Our target was a sugar phosphate isomerase/epimerase from Thermoprotei, or possibly one domain of it. The site spanned helices, strands and loops, with hydrophobic side chains set among charged ones.

The target sequence: MRYAFTTLAYPDLKLPEVIERVKRFGFDAVELRVADDGIHLKPSYPIEKSVKEIIGDIKVSDLAGYARFSSPDDLEREKNIKLAETLILMAHDLGTSGVRVYAGQFKDSPEDAIKRVRNSLNGLAEFAEKNNVVLMIETHDEMAKLDFLLKLIKGLDERIGLVYDPANMIFSGEKHEDVFPKIYTRVKHVHIKDFVVKDGKRLFVRPGRGVVPIKEIVKDLIKVGYQGYISVEWEKMWNRDIEDADVVLPLYLEYLKRCEE

The binder was a nanobody, which began as: EVQLVESGGGLVQPGGSLRLSCAASGFFSFAGLTSWVRQAPGKGLEWVATILEVVGFIDYVDSVKGRFTISRDNAKKSLYLQMNSLRAEDTAVYYCAKEGFSPFDEDSRGQGTLVTVSS

The predicted pose of the binder on its target:
Amino acid sequence: MRYAFTTLAYPDLKLPEVIERVKRFGFDAVELRVADDGIHLKPSYPIEKSVKEIIGDIKVSDLAGYARFSSPDDLEREKNIKLAETLILMAHDLGTSGVRVYAGQFKDSPEDAIKRVRNSLNGLAEFAEKNNVVLMIETHDEMAKLDFLLKLIKGLDERIGLVYDPANMIFSGEKHEDVFPKIYTRVKHVHIKDFVVKDGKRLFVRPGRGVVPIKEIVKDLIKVGYQGYISVEWEKMWNRDIEDADVVLPLYLEYLKRCEE
Amino acid sequence: EVQLVESGGGLVQPGGSLRLSCAASGFFSFAGLTSWVRQAPGKGLEWVATILEVVGFIDYVDSVKGRFTISRDNAKKSLYLQMNSLRAEDTAVYYCAKEGFSPFDEDSRGQGTLVTVSS
């Protein structure tokens, strides 16, 4: 099993400091957030030589990009398709094979939103393949509901993968044991985080202290011969009141390795 | 867009009971994390109750524990709040929240239903 963490864990650190944590904690790779705010990389091609020097020989599991395809606005979708193309070129340049994208929140009927997402992804599949990249849509927002996810997959180009985020799917009312058997052949990346609910909000916690069945997820990934990364998605950037990533990430790595036993 | 419609509010005497209902239009069933919140006259929003049924989680604000029960009906795609032993301080507009969203986000709630507890 190969383990990464997302740079979302370190909103206040610069990229060299985040890369140092990969080495220090013994992760196999980093999931690099790529967004307009430059935390930790802007969506721009070609990638600056200094960025490649900072990353060095550390593996990049994927680019966590923010392209979204559900909008009924044609200009917005075209902008996001161009963004995805840039992310694909950046991933190729960094020697990583994965780009995470979103559906985004649905602005109209689910049928129309899903169709637009499918058409956008299908239209990008050949460009991604030519650059040795797999586009991976994350189980997030409405696409965290199994019914909508299955409707998306029907007619989706086989080259398009999923980022399986079981915490998001549980939050949306799905169970791992219901979801995973129906989607596992498409799963190319996995996000892991554990949570409890406090005062009506998700609170991210140390592994094994929440409601996410991490042990069962890891066992099921092994059972199906999963070859991708498991990336710890510690969302410190969005939740400043959760525990320090320097404490939690090593605990997640140790816990995940124990789940393999 | 999904709309939420709260109902079942009204005027009730202290010690009485009411059952609030919330129906979602469209594709939501309240299987995801969902909540009731309330706003008393001249006060801010207060979280009341939360359910995430798929993991067996239910919780309440301390002031209503033992008196209020949150539930959902999968067949009717409805969320409920059974309120017993009502007190004057329970007077508020009650809102349900969209499953999978923060109960404090204005766009995640319905129009509300007024509960007045008065002698």

Every structure and every effect on binding described here came from computation, and none was measured at the bench. Numbering is sequential along each chain and follows no antibody scheme.

In the starting model, the binder's CDR1 laid F27 against target P110, E142 and F148, while its L33 met target F171 and V197 and formed a backbone-to-backbone hydrogen bond with F171. CDR2 covered a patch including target F195, V197 and V211. In CDR3, binder E99 formed a salt bridge with target K145.

The first mutant paired G32F with F104S, and predicted binding was far weaker. Binder G32, in CDR1, had grazed target F171, S172 and G173, while F104, in CDR3, had rested on target K201. No reliable pose emerged, so the effect of adding one ring could not be separated from that of removing the other. The starting design remained the running best.

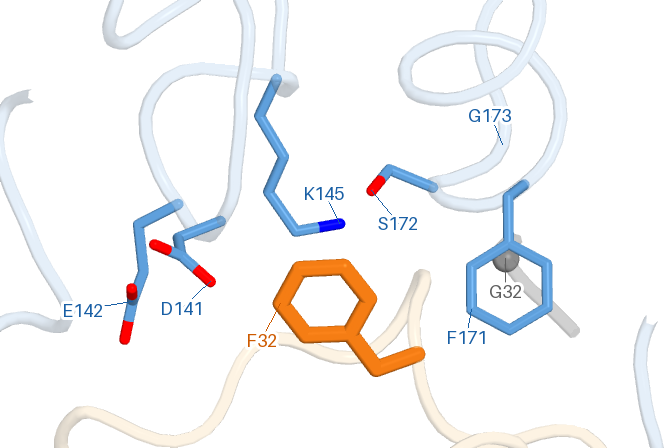
Binder G32F is overlaid on the earlier pose near target F171, S172 and G173, with the old side chain gray, the new one orange and target residues blue. Each close-up shows one of several predicted models, with close polar atoms joined by dashes; the text goes by what most predictions agree on, which may be fewer bonds.

With L33F and P103Q, predicted binding was essentially unchanged. The binder's F33 kept the leucine's contacts and added target G200 and K201, while Q103 met target W238, where the proline had only brushed G200. The pose shifted, however, and binder E99 lost its salt bridge. Gains and losses may have cancelled, and neither substitution was kept.

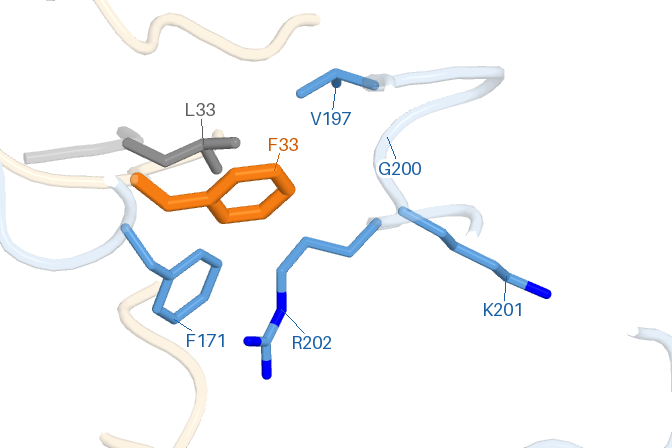
Binder L33F is shown with target F171, V197, G200 and K201.

Next, D107F in CDR3 was predicted to improve binding. The aspartate had made no lasting contact, whereas the phenylalanine lay against target K201, plausibly because a lysine's long hydrocarbon stem suits an aromatic ring. Binder F104 left that lysine, and binder E99 traded its salt bridge for packing against target F171 and K201 and a hydrogen bond to the backbone of R202. This mutant became the running best.

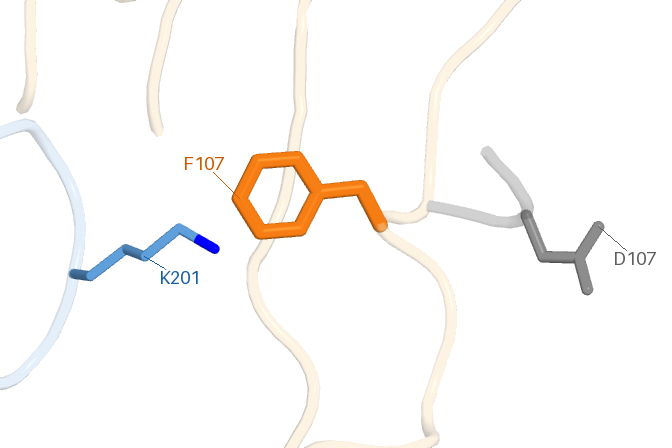
Binder D107F appears beside target K201, with the old binder overlaid on the new pose.

Combining T50Y with F101V gave much lower predicted affinity. The binder's framework T50 had sat against target G200, and its F101 had nestled among target H140, D141, A144, N168 and F171. The mutant could not be placed with confidence. Tyrosine may have crowded the first spot, or valine underfilled the second, and both were dropped.

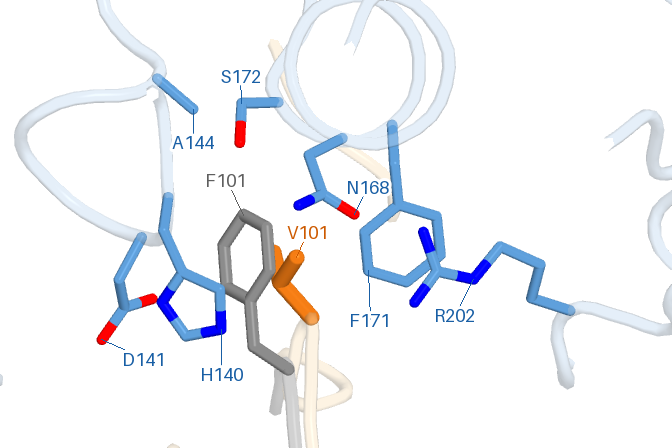
Binder F101V is shown among target H140, D141, A144, N168 and F171.

G32N, on its own, was predicted to impair binding severely and was discarded. The glycine's light contact with target F171, S172 and G173 gave way to a model with no dependable pose. Here the substitution was isolated, suggesting that this binder position had little room for a side chain, or needed a backbone shape that glycine adopts most easily.

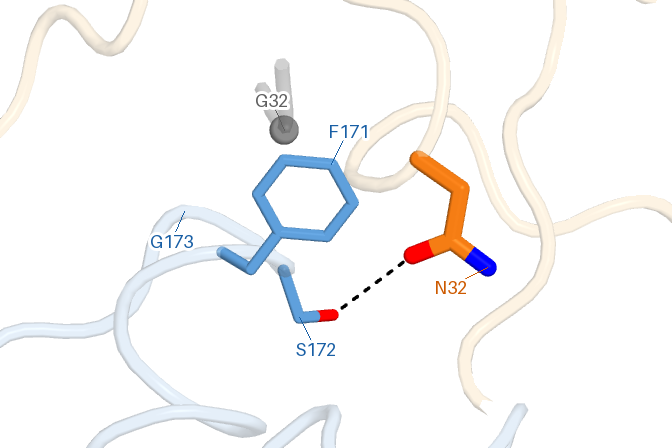
Binder G32N is shown beside target F171, S172 and G173.

The mutant carrying E99P and G100R outperformed the running best in silico and replaced it. Binder P99 stayed against target F171 but gave up the glutamate's contacts with K201 and R202. Binder R100 only skimmed the target, as the glycine had. Farther along CDR3, D105 left the like-charged target D141 and formed a salt bridge with target K201. That better charge pairing may explain the gain, though neither substitution could be credited alone.

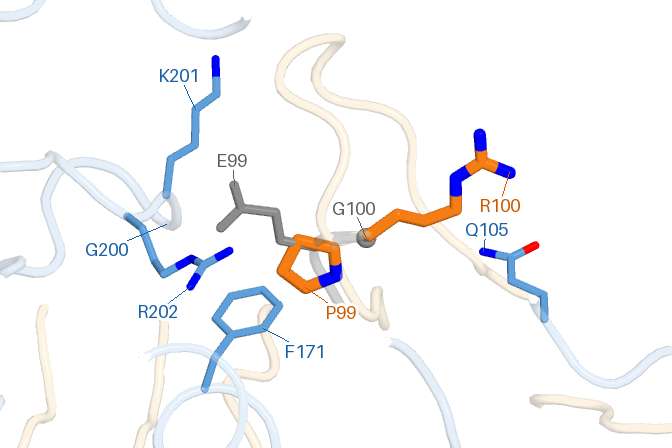
Binder E99P and G100R are shown with target Q105, F171, K201 and R202.

F28A left predicted binding about the same. Although binder F28 had touched target K145 at the start, it now had no steady partner, and neither did alanine. The ring appeared dispensable, but the running best retained it.

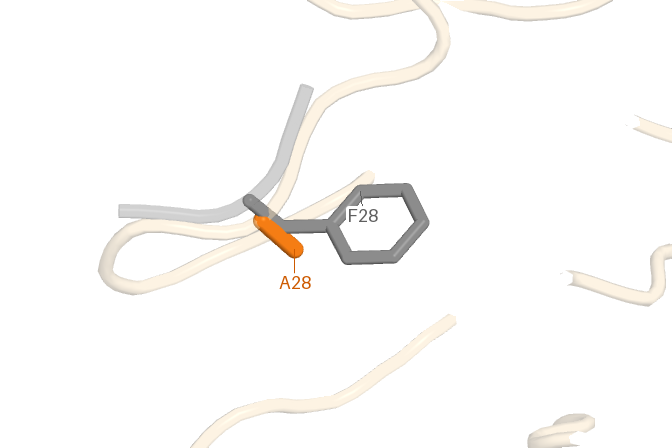
Binder F28A is shown with no target residue near enough to draw.

For L52I with P99Y, predicted binding was sharply reduced. Binder I52 met target F195 as the leucine had, and Y99 extended the proline's contact with target F171 to G200 and K201. Meanwhile, binder D105 lost its salt bridge to that lysine. The tyrosine may have displaced it, although the branching of isoleucine could also have mattered. The pair was set aside.

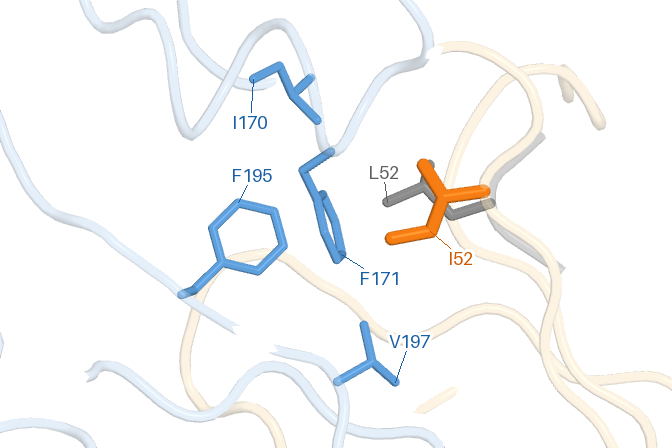
Binder L52I is shown with target I170, F171, F195 and V197.

R100K made no appreciable difference to predicted affinity. Both positively charged side chains merely brushed target Q105 and F171, consistent with a peripheral role, and the binder kept its arginine.

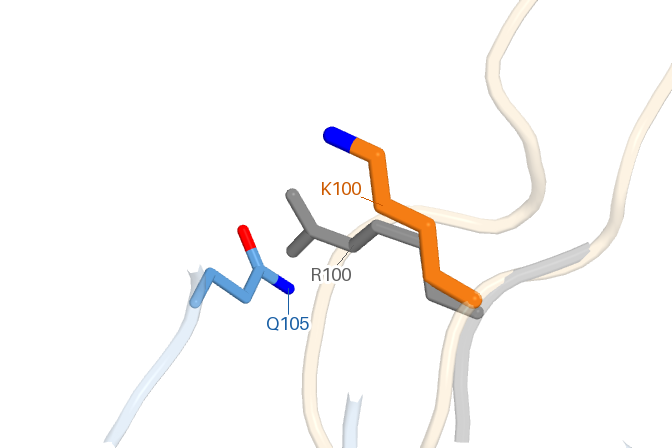
Binder R100K is shown near target Q105.

Then came F57V with F104P, and predicted binding was stronger. In CDR2, the smaller V57 still reached target V197, and binder L52 and V55 both gained contact with target I170. In CDR3, P104 settled against target W238, which the phenylalanine had only grazed, taking over from binder P103. Binder S102 also gained a backbone hydrogen bond to target Q105. Shedding bulk may have let the loops seat more closely, but the individual contributions were unresolved. Both substitutions entered the running best.

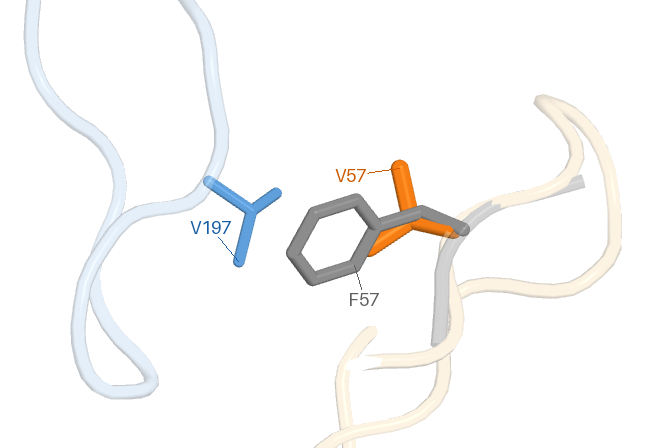
Binder F57V is shown beside target V197.

I58T with S102N performed on a par with the running best in silico and was not carried forward. Binder position 58 had no stable contact either way. Binder N102 exchanged the serine's hydrogen bond for glancing contacts with target Q105, H140, E235 and W238, and binder V55 lost target I170. Neither lost interaction, it seemed, was essential.

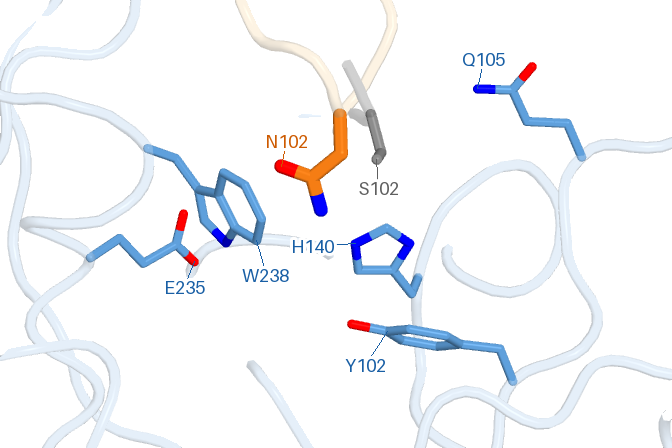
Binder S102N is shown with target Q105, H140, E235 and W238.

When G32L was combined with R100G, predicted affinity was far lower. Binder L32 pressed against target K145 and S172, where glycine had made only light contact nearby, and position 100 stayed marginal. Binder L33 lost both its hydrogen bond and its packing with target F171. Given the earlier G32N result, the likelier cause was a side chain at 32 dislodging its neighbour, though R100G may have contributed. The running best stood.

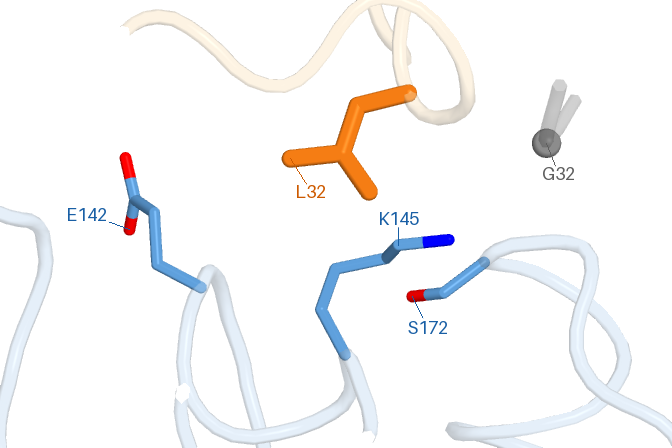
Binder G32L appears with target E142, K145 and S172, with the old binder overlaid on the new pose.

S35T with V54D underperformed in silico and was not kept. Binder position 35 grazed target G200 before and after. Binder D54 held on to target K175 but lost the valine's contact with G173, and no salt bridge appeared despite the opposite charges. Binder L52 and V55 also came away from target I170, and binder F27 from target E142. A charge may have been poorly suited to this hydrophobic stretch of CDR2.

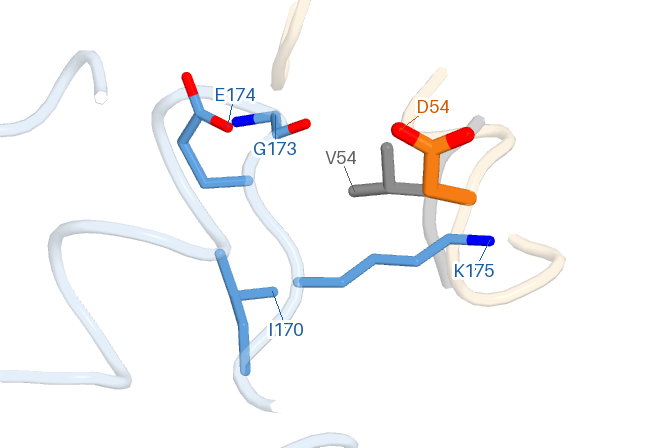
Binder V54D is shown with target I170, G173, E174 and K175.

L52F with V54Y was predicted to impair binding. Binder F52 added target F171 and V197 to the leucine's I170 and F195, while binder Y54 kept target K175 and swapped G173 for I170. Binder V55 lost I170 and S102 lost its hydrogen bond, but similar losses had been tolerated before, so the contacts did not clearly explain the result. Neither substitution was retained.

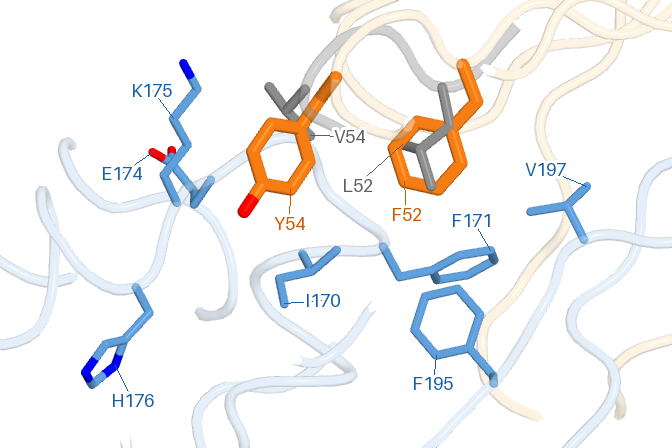
Binder L52F and V54Y are shown with target I170, F171, K175, F195 and V197.

The best design overall carried F57V, E99P, G100R, F104P and D107F. Its interface was modelled with confidence, and its predicted binding was far stronger than at the start.

Its sequence was: EVQLVESGGGLVQPGGSLRLSCAASGFFSFAGLTSWVRQAPGKGLEWVATILEVVGVIDYVDSVKGRFTISRDNAKKSLYLQMNSLRAEDTAVYYCAKPRFSPPDEFSRGQGTLVTVSS

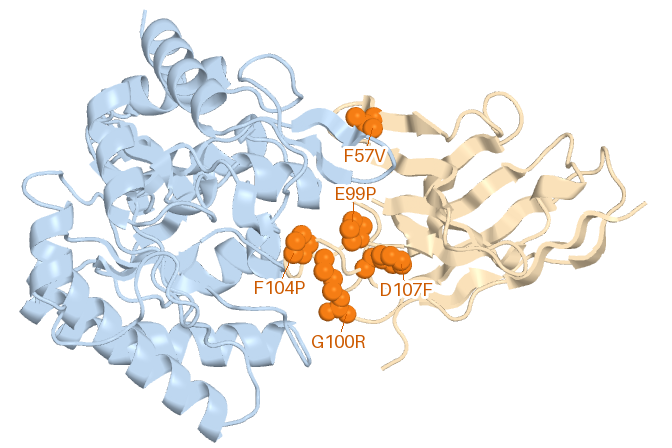
The whole final complex is shown with the target pale blue, the binder pale orange and the side chains that differ from the start as orange spheres.

So what did this target want from a binder? The predictions favored an interface built around target F171, held by binder L33, P99 and F101, with the backbone hydrogen bond from position 33 intact. Around that core, the binder's aromatic F27 covered target P110, E142 and F148, and its framework W47 and T50 met target G200. Modest aliphatic side chains at binder 52, 54, 55 and 57 suited the surface around target I170, F195 and V197. In CDR3, the predictions favored phenylalanine at 107 and, within paired substitutions, prolines at 99 and 104, while binder 28, 58, 100 and 102 tolerated some variation.

The clearest thing to avoid was replacing the binder's glycine at 32. With less certainty, since they came in pairs, the predictions also disfavored aromatic bulk at 50, 52, 54 or 99, a negative charge at 54, and loss of the ring at 101.